Client: The target is a bacterial KTSC domain-containing protein: MERYINSGGNSGVSAYEIGTDYIIVVFIGKPKAYKYSYGGGAGSYHVENLKKLAKNGSGLNAYINKHVKNLYDK

The starting nanobody, numbered sequentially, is: QVQLAESGGGLVQPGGSLRLSCSASGGTSDIGYMGWYRQAPGKQRELVASIFEVGSVVTNYADSVKGRFTISRDNVEKRVYLEMNNLKPEDTAVYYCNASDPRGQYWGQGTQVTVSS

A model of the two together, with the target as the first chain:
Amino acid sequence: MERYINSGGNSGVSAYEIGTDYIIVVFIGKPKAYKYSYGGGAGSYHVENLKKLAKNGSGLNAYINKHVKNLYDK
Amino acid sequence: QVQLAESGGGLVQPGGSLRLSCSASGGTSDIGYMGWYRQAPGKQRELVASIFEVGSVVTNYADSVKGRFTISRDNVEKRVYLEMNNLKPEDTAVYYCNASDPRGQYWGQGTQVTVSS
């Protein structure tokens, strides 16, 4: 699990983990980890964008809320 | 509406080979994210191989198929292939083609691959 840099200082994301076909995101103040996978609801287009934003340390939470709000693996 | 169709499945002996093909139709010119998945009875669907063409071509494989399977793409014919060599009974599953874009993702109906003596 990698710490999210949070370059803007106001993101609700605390940490992430990247695998070949997934990203797991942990939010500040929430115990649950949210998985977004190629084969799940998000699909590979969004998962690859999530990975890029997580590594960049900016925009990840906003992207999640805008594009994949309810598309985590259930 | 994007439609995906798989072909090339069948029954094969252990150690054999198959080539799967996936064709895409219906508004597909910009889909750069495609892959192959499989689902065995009683198991969850899992990634087999992915091929992304966003600038350059990037491929990934599940560890269980590395060195035996090869994914490739023909952008002119709008097809994705999965060359499967040295097939094992554990590879028995329904294989699905998948494509993904900003609007969502698209799945084929699947093609059965059975590896049995």
């Amino acid at each position: 699990m990698e710490r999210y840099i949070n370059s803007g200082g106001n993101s609700g994301v605390s940490a992430y983990e990247i695998g070949t076909d997934y990203i797991i995101v942990v939010f500040i103040g929430k115990p649950k980890a949210y998985k977004y996978s190629y084969g799940g609801g998000a699909g590979s287009y969004h998962v690859e964008n999530l990975k890029k934003l997580a590594k960049n340390g900016s925009g990840l939470n906003a992207y999640i809320n805008k594009h994949v709000k309810n598309l985590y693996d259930k | 509406q994007v439609q995906l169709a798989e072909s090339g499945g069948g029954l094969v002996q252990p150690g054999g080979s198959l080539r799967l093909s996936c064709s895409a139709s219906g508004g597909t010119s910009d889909i750069g994210y495609m892959g192959w998945y499989r689902q065995a009875p009683g198991k969850q669907r899992e990634l087999v191989a992915s091929i992304f063409e966003v600038g350059s071509v990037v491929t990934n494989y599940a560890d269980s198929v590395k060195g035996r399977f090869t994914i490739s793409r023909d952008n002119v014919e709008k097809r994705v292939y999965l060359e499967m060599n040295n097939l094992k009974p554990e590879d028995t599953a329904v294989y699905y083609c998948n494509a993904s874009d900003p609007r969502g993702q698209y799945w084929g109906q699947g093609t059965q691959v059975t590896v049995s003596s």

Consultant: All the structures and binding changes here are computational predictions, not measurements.

Client: What does Y33A+D101N+Q105H do?

Consultant: This mutant is predicted to bind more tightly and becomes the template. In CDR3, His105 keeps glutamine's hydrogen bond to the target's Gly40 backbone and adds one to the Tyr38 backbone, while Asn101 stays peripheral. Shrinking CDR1's Tyr33 keeps target Ser44 but gives up Tyr45 and Glu48, and CDR2 moves onto Tyr45. No single mutation can take the credit.

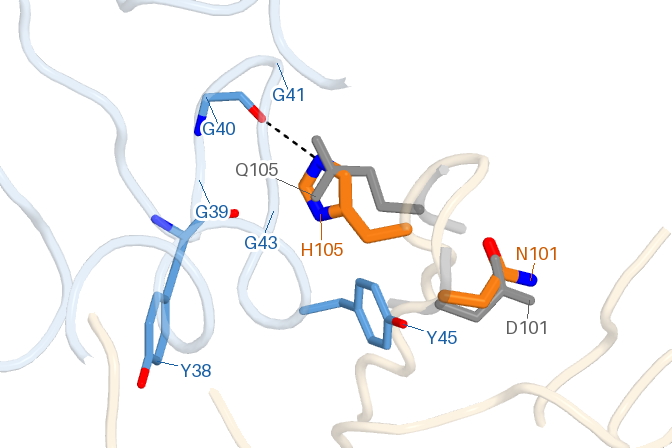
Q105H and D101N near target Tyr38, Gly40 and Tyr45, with old side chains gray, new ones orange and target residues blue. These views use one predicted model apiece and draw its polar contacts as dashes; the discussion ignores those that don't recur across predictions.

Client: How about S50R+F52Y+S100Y?

Consultant: The modelled interaction gets much weaker, with no reliable placement on the target. In the template, Ser50 hydrogen-bonds to target Tyr38, Phe52 lies against the helix at Tyr45, Glu48 and Lys52, and Ser100 hydrogen-bonds to the backbone of target Ser44 and Tyr45. All the replacements are larger, so crowding is plausible.

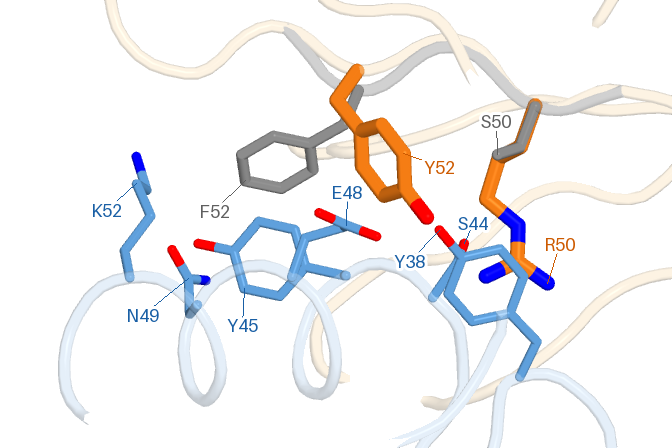
F52Y and S50R overlaid on the template's pose, near target Tyr38, Tyr45 and Glu48.

Client: And S100F+P102L?

Consultant: It is expected to be a much weaker binder, and its position is uncertain. Phenylalanine lacks the hydroxyl that suits Ser100 to the target's backbone. Leucine removes the rigid ring of Pro102, which rests on target Tyr45 and may shape CDR3 for its backbone hydrogen bond to His46.

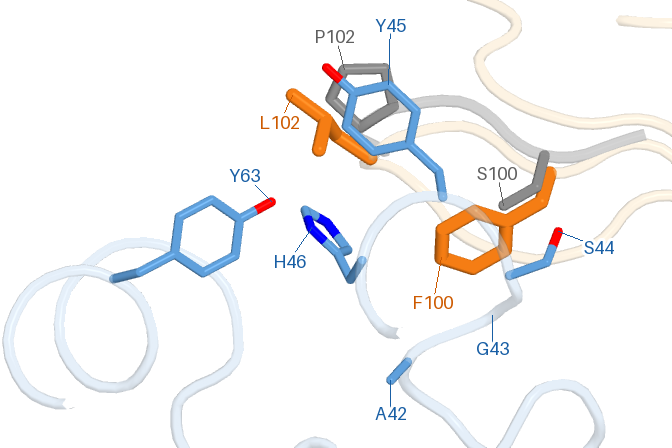
S100F and P102L overlaid on the template's pose, near target Ser44, Tyr45 and His46.

Client: What happens with A33L+V58K+S100L?

Consultant: That is computed to be strongly unfavorable, leaving no dependable binding mode. Ala33 touches target Ser44, and Val58 only grazes Glu48. I suspect Leu100, which cannot replace serine's side-chain hydrogen bonding, though the other mutations may contribute.

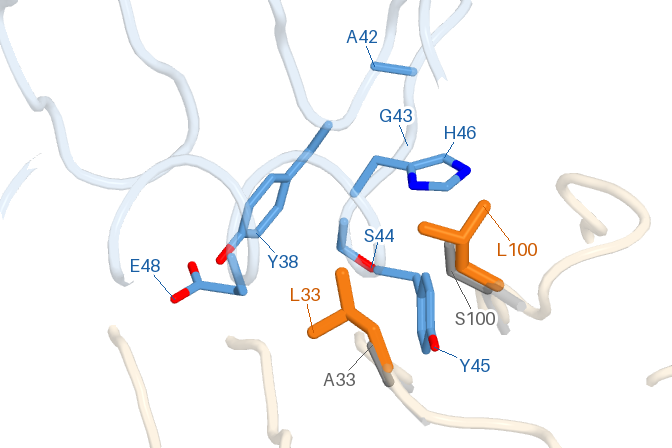
S100L and A33L overlaid on the template's pose, near target Ser44 and Tyr45.

Client: What about S50V+H105Q?

Consultant: The modelled interaction gets stronger, and this is the new template. Val50 trades serine's hydrogen bond to target Tyr38 for packing against both Tyr38 and Ser44. The restored Gln105 keeps the hydrogen bonds to the target's Tyr38 and Gly40 backbone, though it loses contact with Gly39 and Gly43. A small hydrophobic group may suit the aromatic neighbor of position 50.

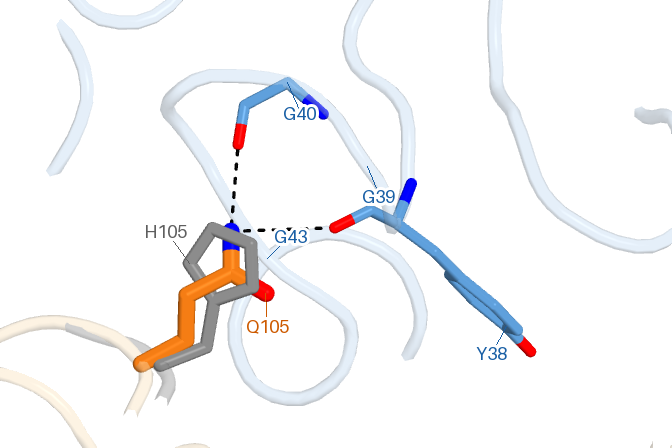
H105Q beside target Tyr38, Gly39, Gly40 and Gly43.

Client: How does V54M+S56T+V58N fare?

Consultant: It is predicted to bind more weakly. In CDR2, Val54 touches target Tyr45 and makes a backbone hydrogen bond to Lys52, while Ser56 and Val58 skim Lys52 and Glu48. None of their replacements holds a lasting contact, and Gln105 also loses its bond to the target's Tyr38 backbone.

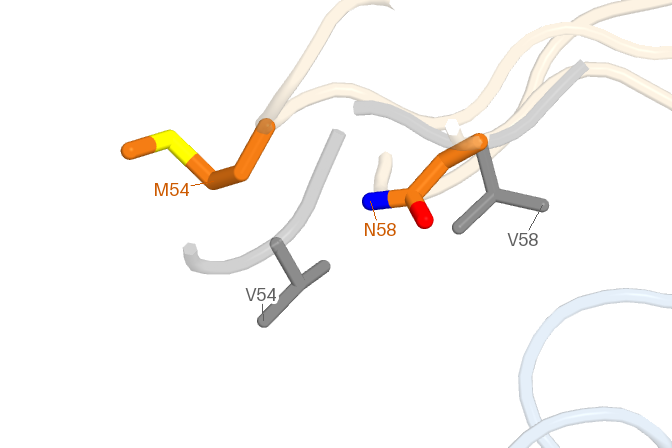
V54M and V58N, with the old binder overlaid on the new pose and no target residue near enough to draw.

Client: And E53V+V54M+S56T?

Consultant: This mutant is also expected to be a weaker binder. Met54 reaches target Tyr45, but the backbone hydrogen bond to Lys52 disappears, as does the faint contact from position 56. Position 53 makes no consistent contact with either side chain.

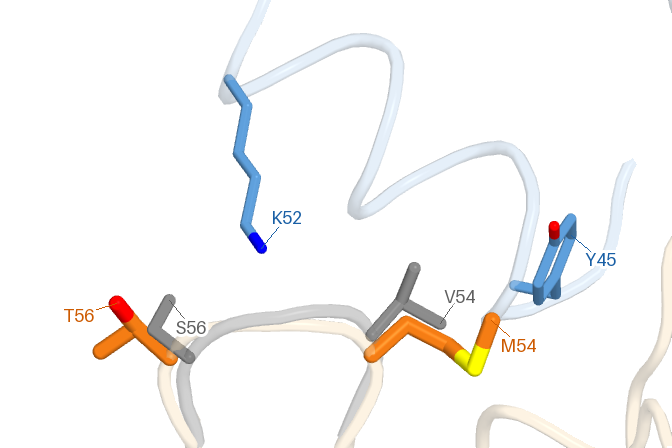
V54M and S56T near target Tyr45 and Lys52.

Client: What does D30V+N101S do?

Consultant: The modelled interaction gets weaker. CDR1's Asp30 only brushes target Tyr45, and valine loses that touch. Ser101 is as peripheral as asparagine. Gln105 loses its bond to the target's Tyr38 backbone, which hints at an indirect shift, but the mutated residues' own contacts explain little.

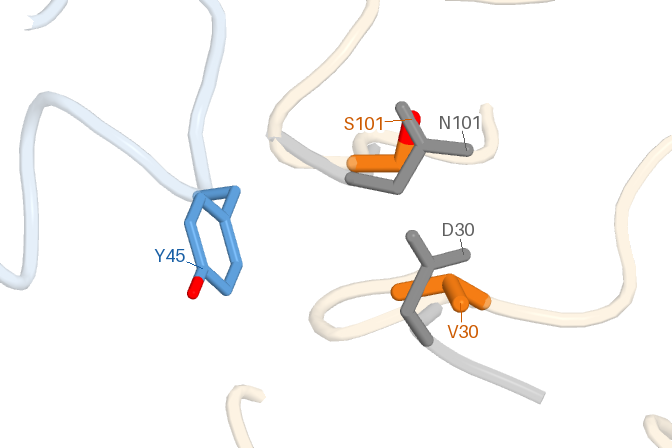
N101S and D30V near target Tyr45.

Client: What about E53V+V54M+V58N?

Consultant: This combination is computed to be favorable and becomes the template. Met54 lies against target Tyr45 and Glu48 while keeping the backbone hydrogen bond to Lys52. Phe52 shifts from target Tyr45 to Tyr38 and Ser44. Val53 and Asn58 make no lasting contact. Both earlier Met54 mutants carry S56T, so keeping Ser56 may help this loop sit properly, although each also lacks one of the present mutations.

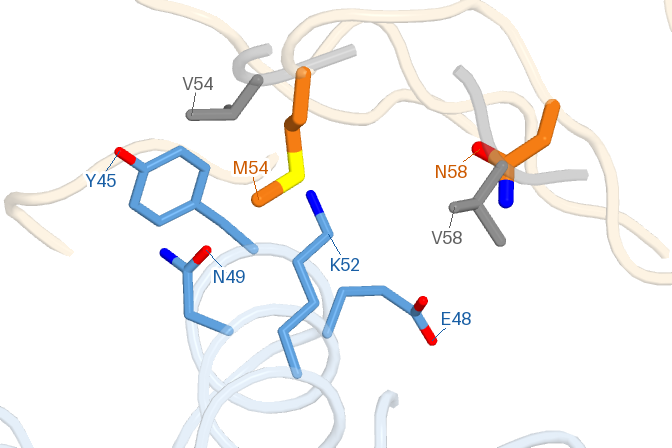
V54M and V58N near target Tyr45, Glu48, Asn49 and Lys52.

Client: How about M54V+N101D+Q105S?

Consultant: Binding is predicted to be much weaker, with no trustworthy arrangement of the complex. Valine has less reach along the target helix than Met54, and serine may be too short to replace Gln105 at the target's Gly40 backbone. Asp101 also restores a negative charge. Their separate effects are unknown.

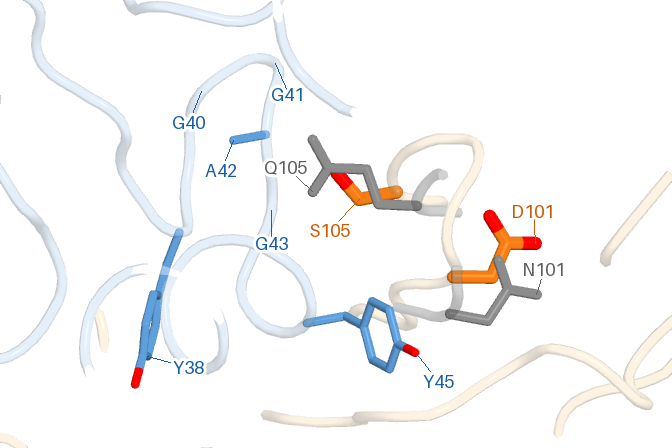
Q105S and N101D near target Tyr38, Gly40 and Tyr45.

Client: And S100G+P102D?

Consultant: It is expected to be a far weaker binder. Gly100 loses the hydrogen bonds to the backbone of target Ser44 and Tyr45. Asp102 still touches Tyr45 but loses the backbone bond to His46. New contacts elsewhere apparently cannot compensate, and a more flexible CDR3 may add to the cost.

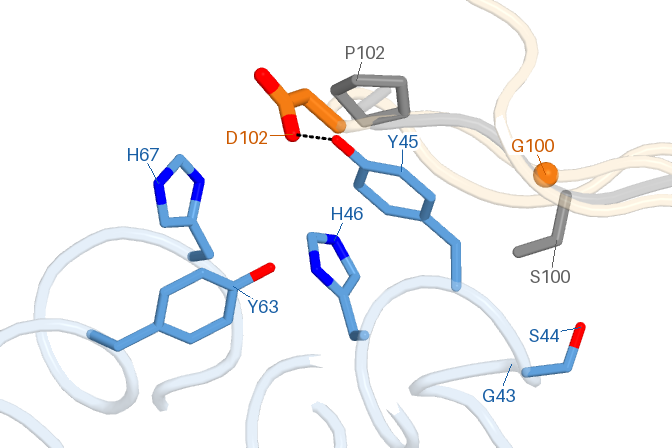
P102D and S100G near target Ser44, Tyr45 and His46.

Client: What happens with A33S+F52L+P102A?

Consultant: The mutant is predicted to bind more weakly. Ser33 gains a hydrogen bond to target Ser44, and Ala102 preserves proline's contacts. However, Leu52 keeps only target Glu48, losing Tyr38 and Ser44, so the broad ring may be needed to span this surface. Met54 and Ser100 also lose their bonds to target Lys52 and Ser44, respectively.

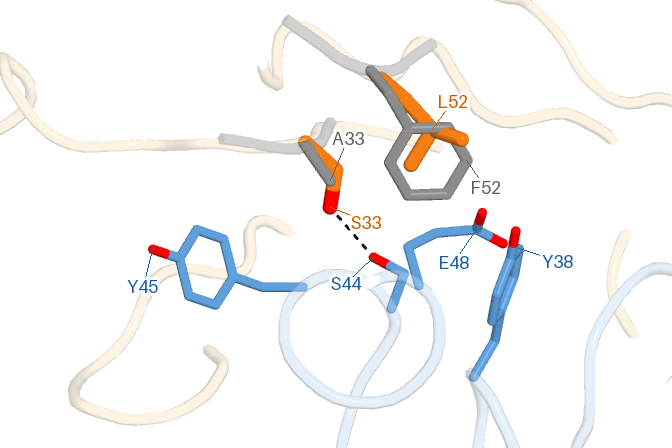
F52L and A33S near target Tyr38, Ser44 and Glu48.

Client: How does A33G+F52L+S100R fare?

Consultant: It is computed to be strongly unfavorable, and the binder has no convincing placement. Ala33 has little contact to lose. The likelier causes are the loss of Phe52's ring and a long, charged arginine where Ser100 fits against the target's helix backbone.

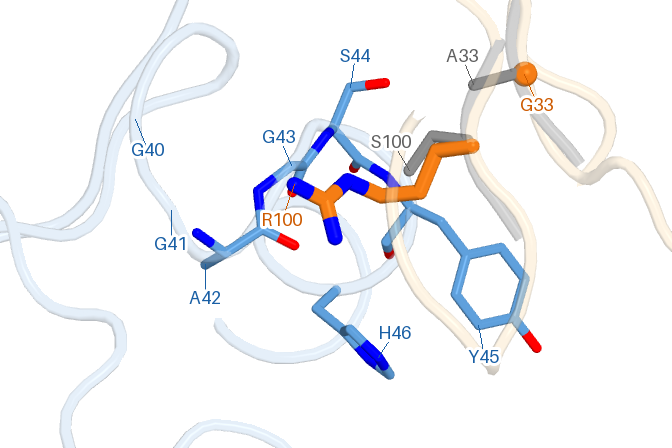
S100R and A33G overlaid on the template's pose, near target Gly43, Ser44 and Tyr45.

Client: What about M54H+S100Y+N101I?

Consultant: The modelled interaction gets far weaker, without a reliable docking position. Tyrosine has a hydroxyl, but probably holds it too far out to mimic Ser100. Histidine also replaces Met54's flexible hydrophobic chain beside target Tyr45, while Ile101 alters a marginal contact.

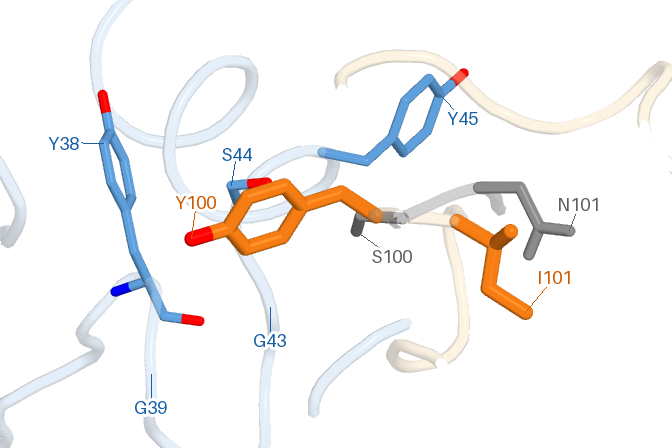
S100Y and N101I overlaid on the template's pose, near target Gly43, Ser44 and Tyr45.

Client: And G32Q+S100T+N101I?

Consultant: This one is predicted to bind much more weakly. Gln32 in CDR1 gains contact with target Tyr45, while Ile101 loses its light touch. Thr100 still meets Tyr45 but makes none of serine's hydrogen bonds, and Met54 comes away from the helix. Even threonine's extra methyl may disturb the geometry, though its effect is not isolated.

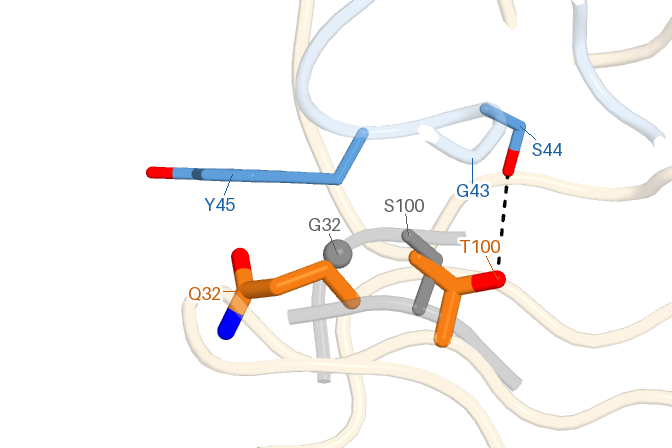
S100T and G32Q near target Gly43, Ser44 and Tyr45.

Client: What does M54I+Q105E do?

Consultant: The pair is computed to be strongly unfavorable. Ile54 touches target Glu48, Asn49 and Lys52, but loses Tyr45 and the backbone hydrogen bond to Lys52. Glu105 touches target Gly43 and loses the bond to Gly40. That fits the chemistry, since glutamine's amide can donate a hydrogen bond to a backbone carbonyl and a carboxylate cannot.

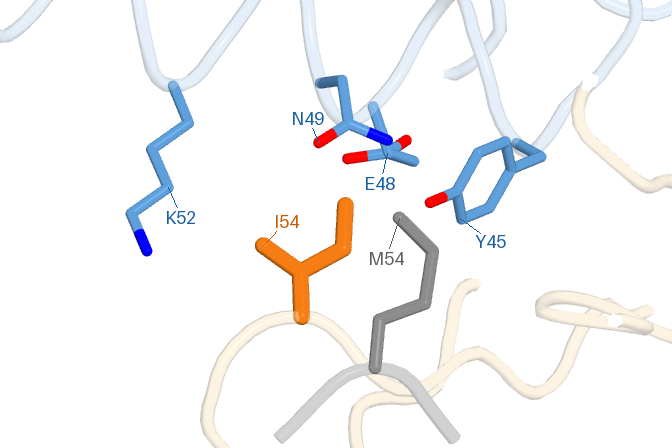
M54I near target Tyr45, Glu48, Asn49 and Lys52.

Client: How about G32E+F52Y+M54L?

Consultant: It is expected to be a much weaker binder, with no dependable pose. Glu32 puts bulk and charge where glycine just skims target Tyr45. Tyr52 adds a hydroxyl to a ring already lying against target Tyr38, Ser44 and Glu48. Either could disrupt the fit, and Leu54's part is unclear.

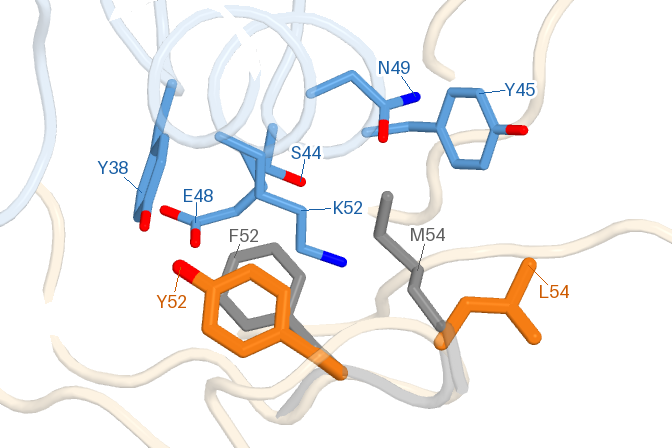
F52Y and M54L overlaid on the template's pose, near target Tyr38, Tyr45 and Glu48.

Client: And F52I+M54L?

Consultant: The modelled interaction gets weaker. Leu54 preserves methionine's contacts and adds target Asn49. Ile52, like leucine before it, keeps Glu48 but loses Tyr38 and Ser44 on the target, which points to the missing ring as the likelier cause.

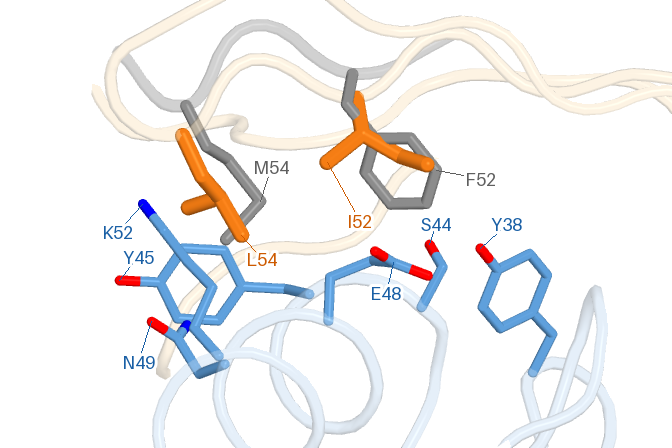
M54L and F52I near target Tyr38, Ser44, Tyr45 and Glu48.

Client: Which design comes out best overall?

Consultant: The template carrying Y33A+S50V+E53V+V54M+V58N+D101N is predicted to bind much more tightly than the starting nanobody, with moderate confidence in its interface. Its sequence is: QVQLAESGGGLVQPGGSLRLSCSASGGTSDIGAMGWYRQAPGKQRELVAVIFVMGSVNTNYADSVKGRFTISRDNVEKRVYLEMNNLKPEDTAVYYCNASNPRGQYWGQGTQVTVSS

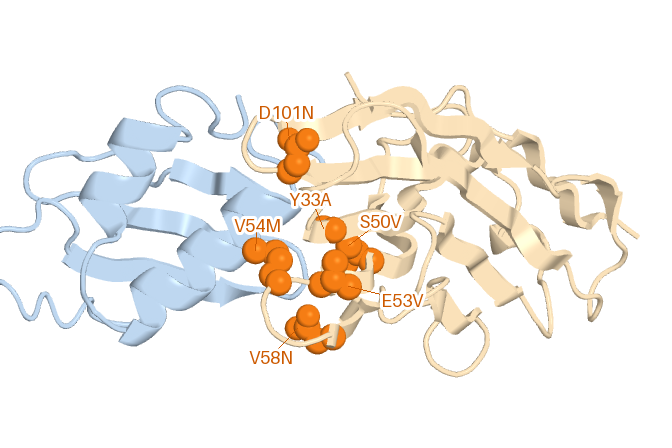
The final complex, with the target pale blue, the binder pale orange and side chains that differ from the start as orange spheres.

Client: So what does this target want from a binder?

Consultant: The predictions favor covering target Tyr38 and the nearby helix while hydrogen-bonding to exposed backbone. Around Tyr38, they favor the binder's framework Tyr37, Leu47 and hydrogen-bonding Asn60, along with a small hydrophobic Val50. Phe52's ring spans target Tyr38, Ser44 and Glu48. Position 54 suits a hydrophobic chain such as methionine that reaches target Tyr45 and preserves the backbone bond to Lys52.

In CDR3, they favor small, polar Ser100 against the backbone of target Ser44 and Tyr45, Pro102 beside Tyr45 and His46, and a hydrogen-bond donor such as glutamine or histidine at 105 for target Gly40.

They argue against replacing Ser100 or Phe52, putting serine or glutamate at 105, and changing Ser56 to threonine. Because these mutations always come with others, each preference is an inference from the pattern across mutants.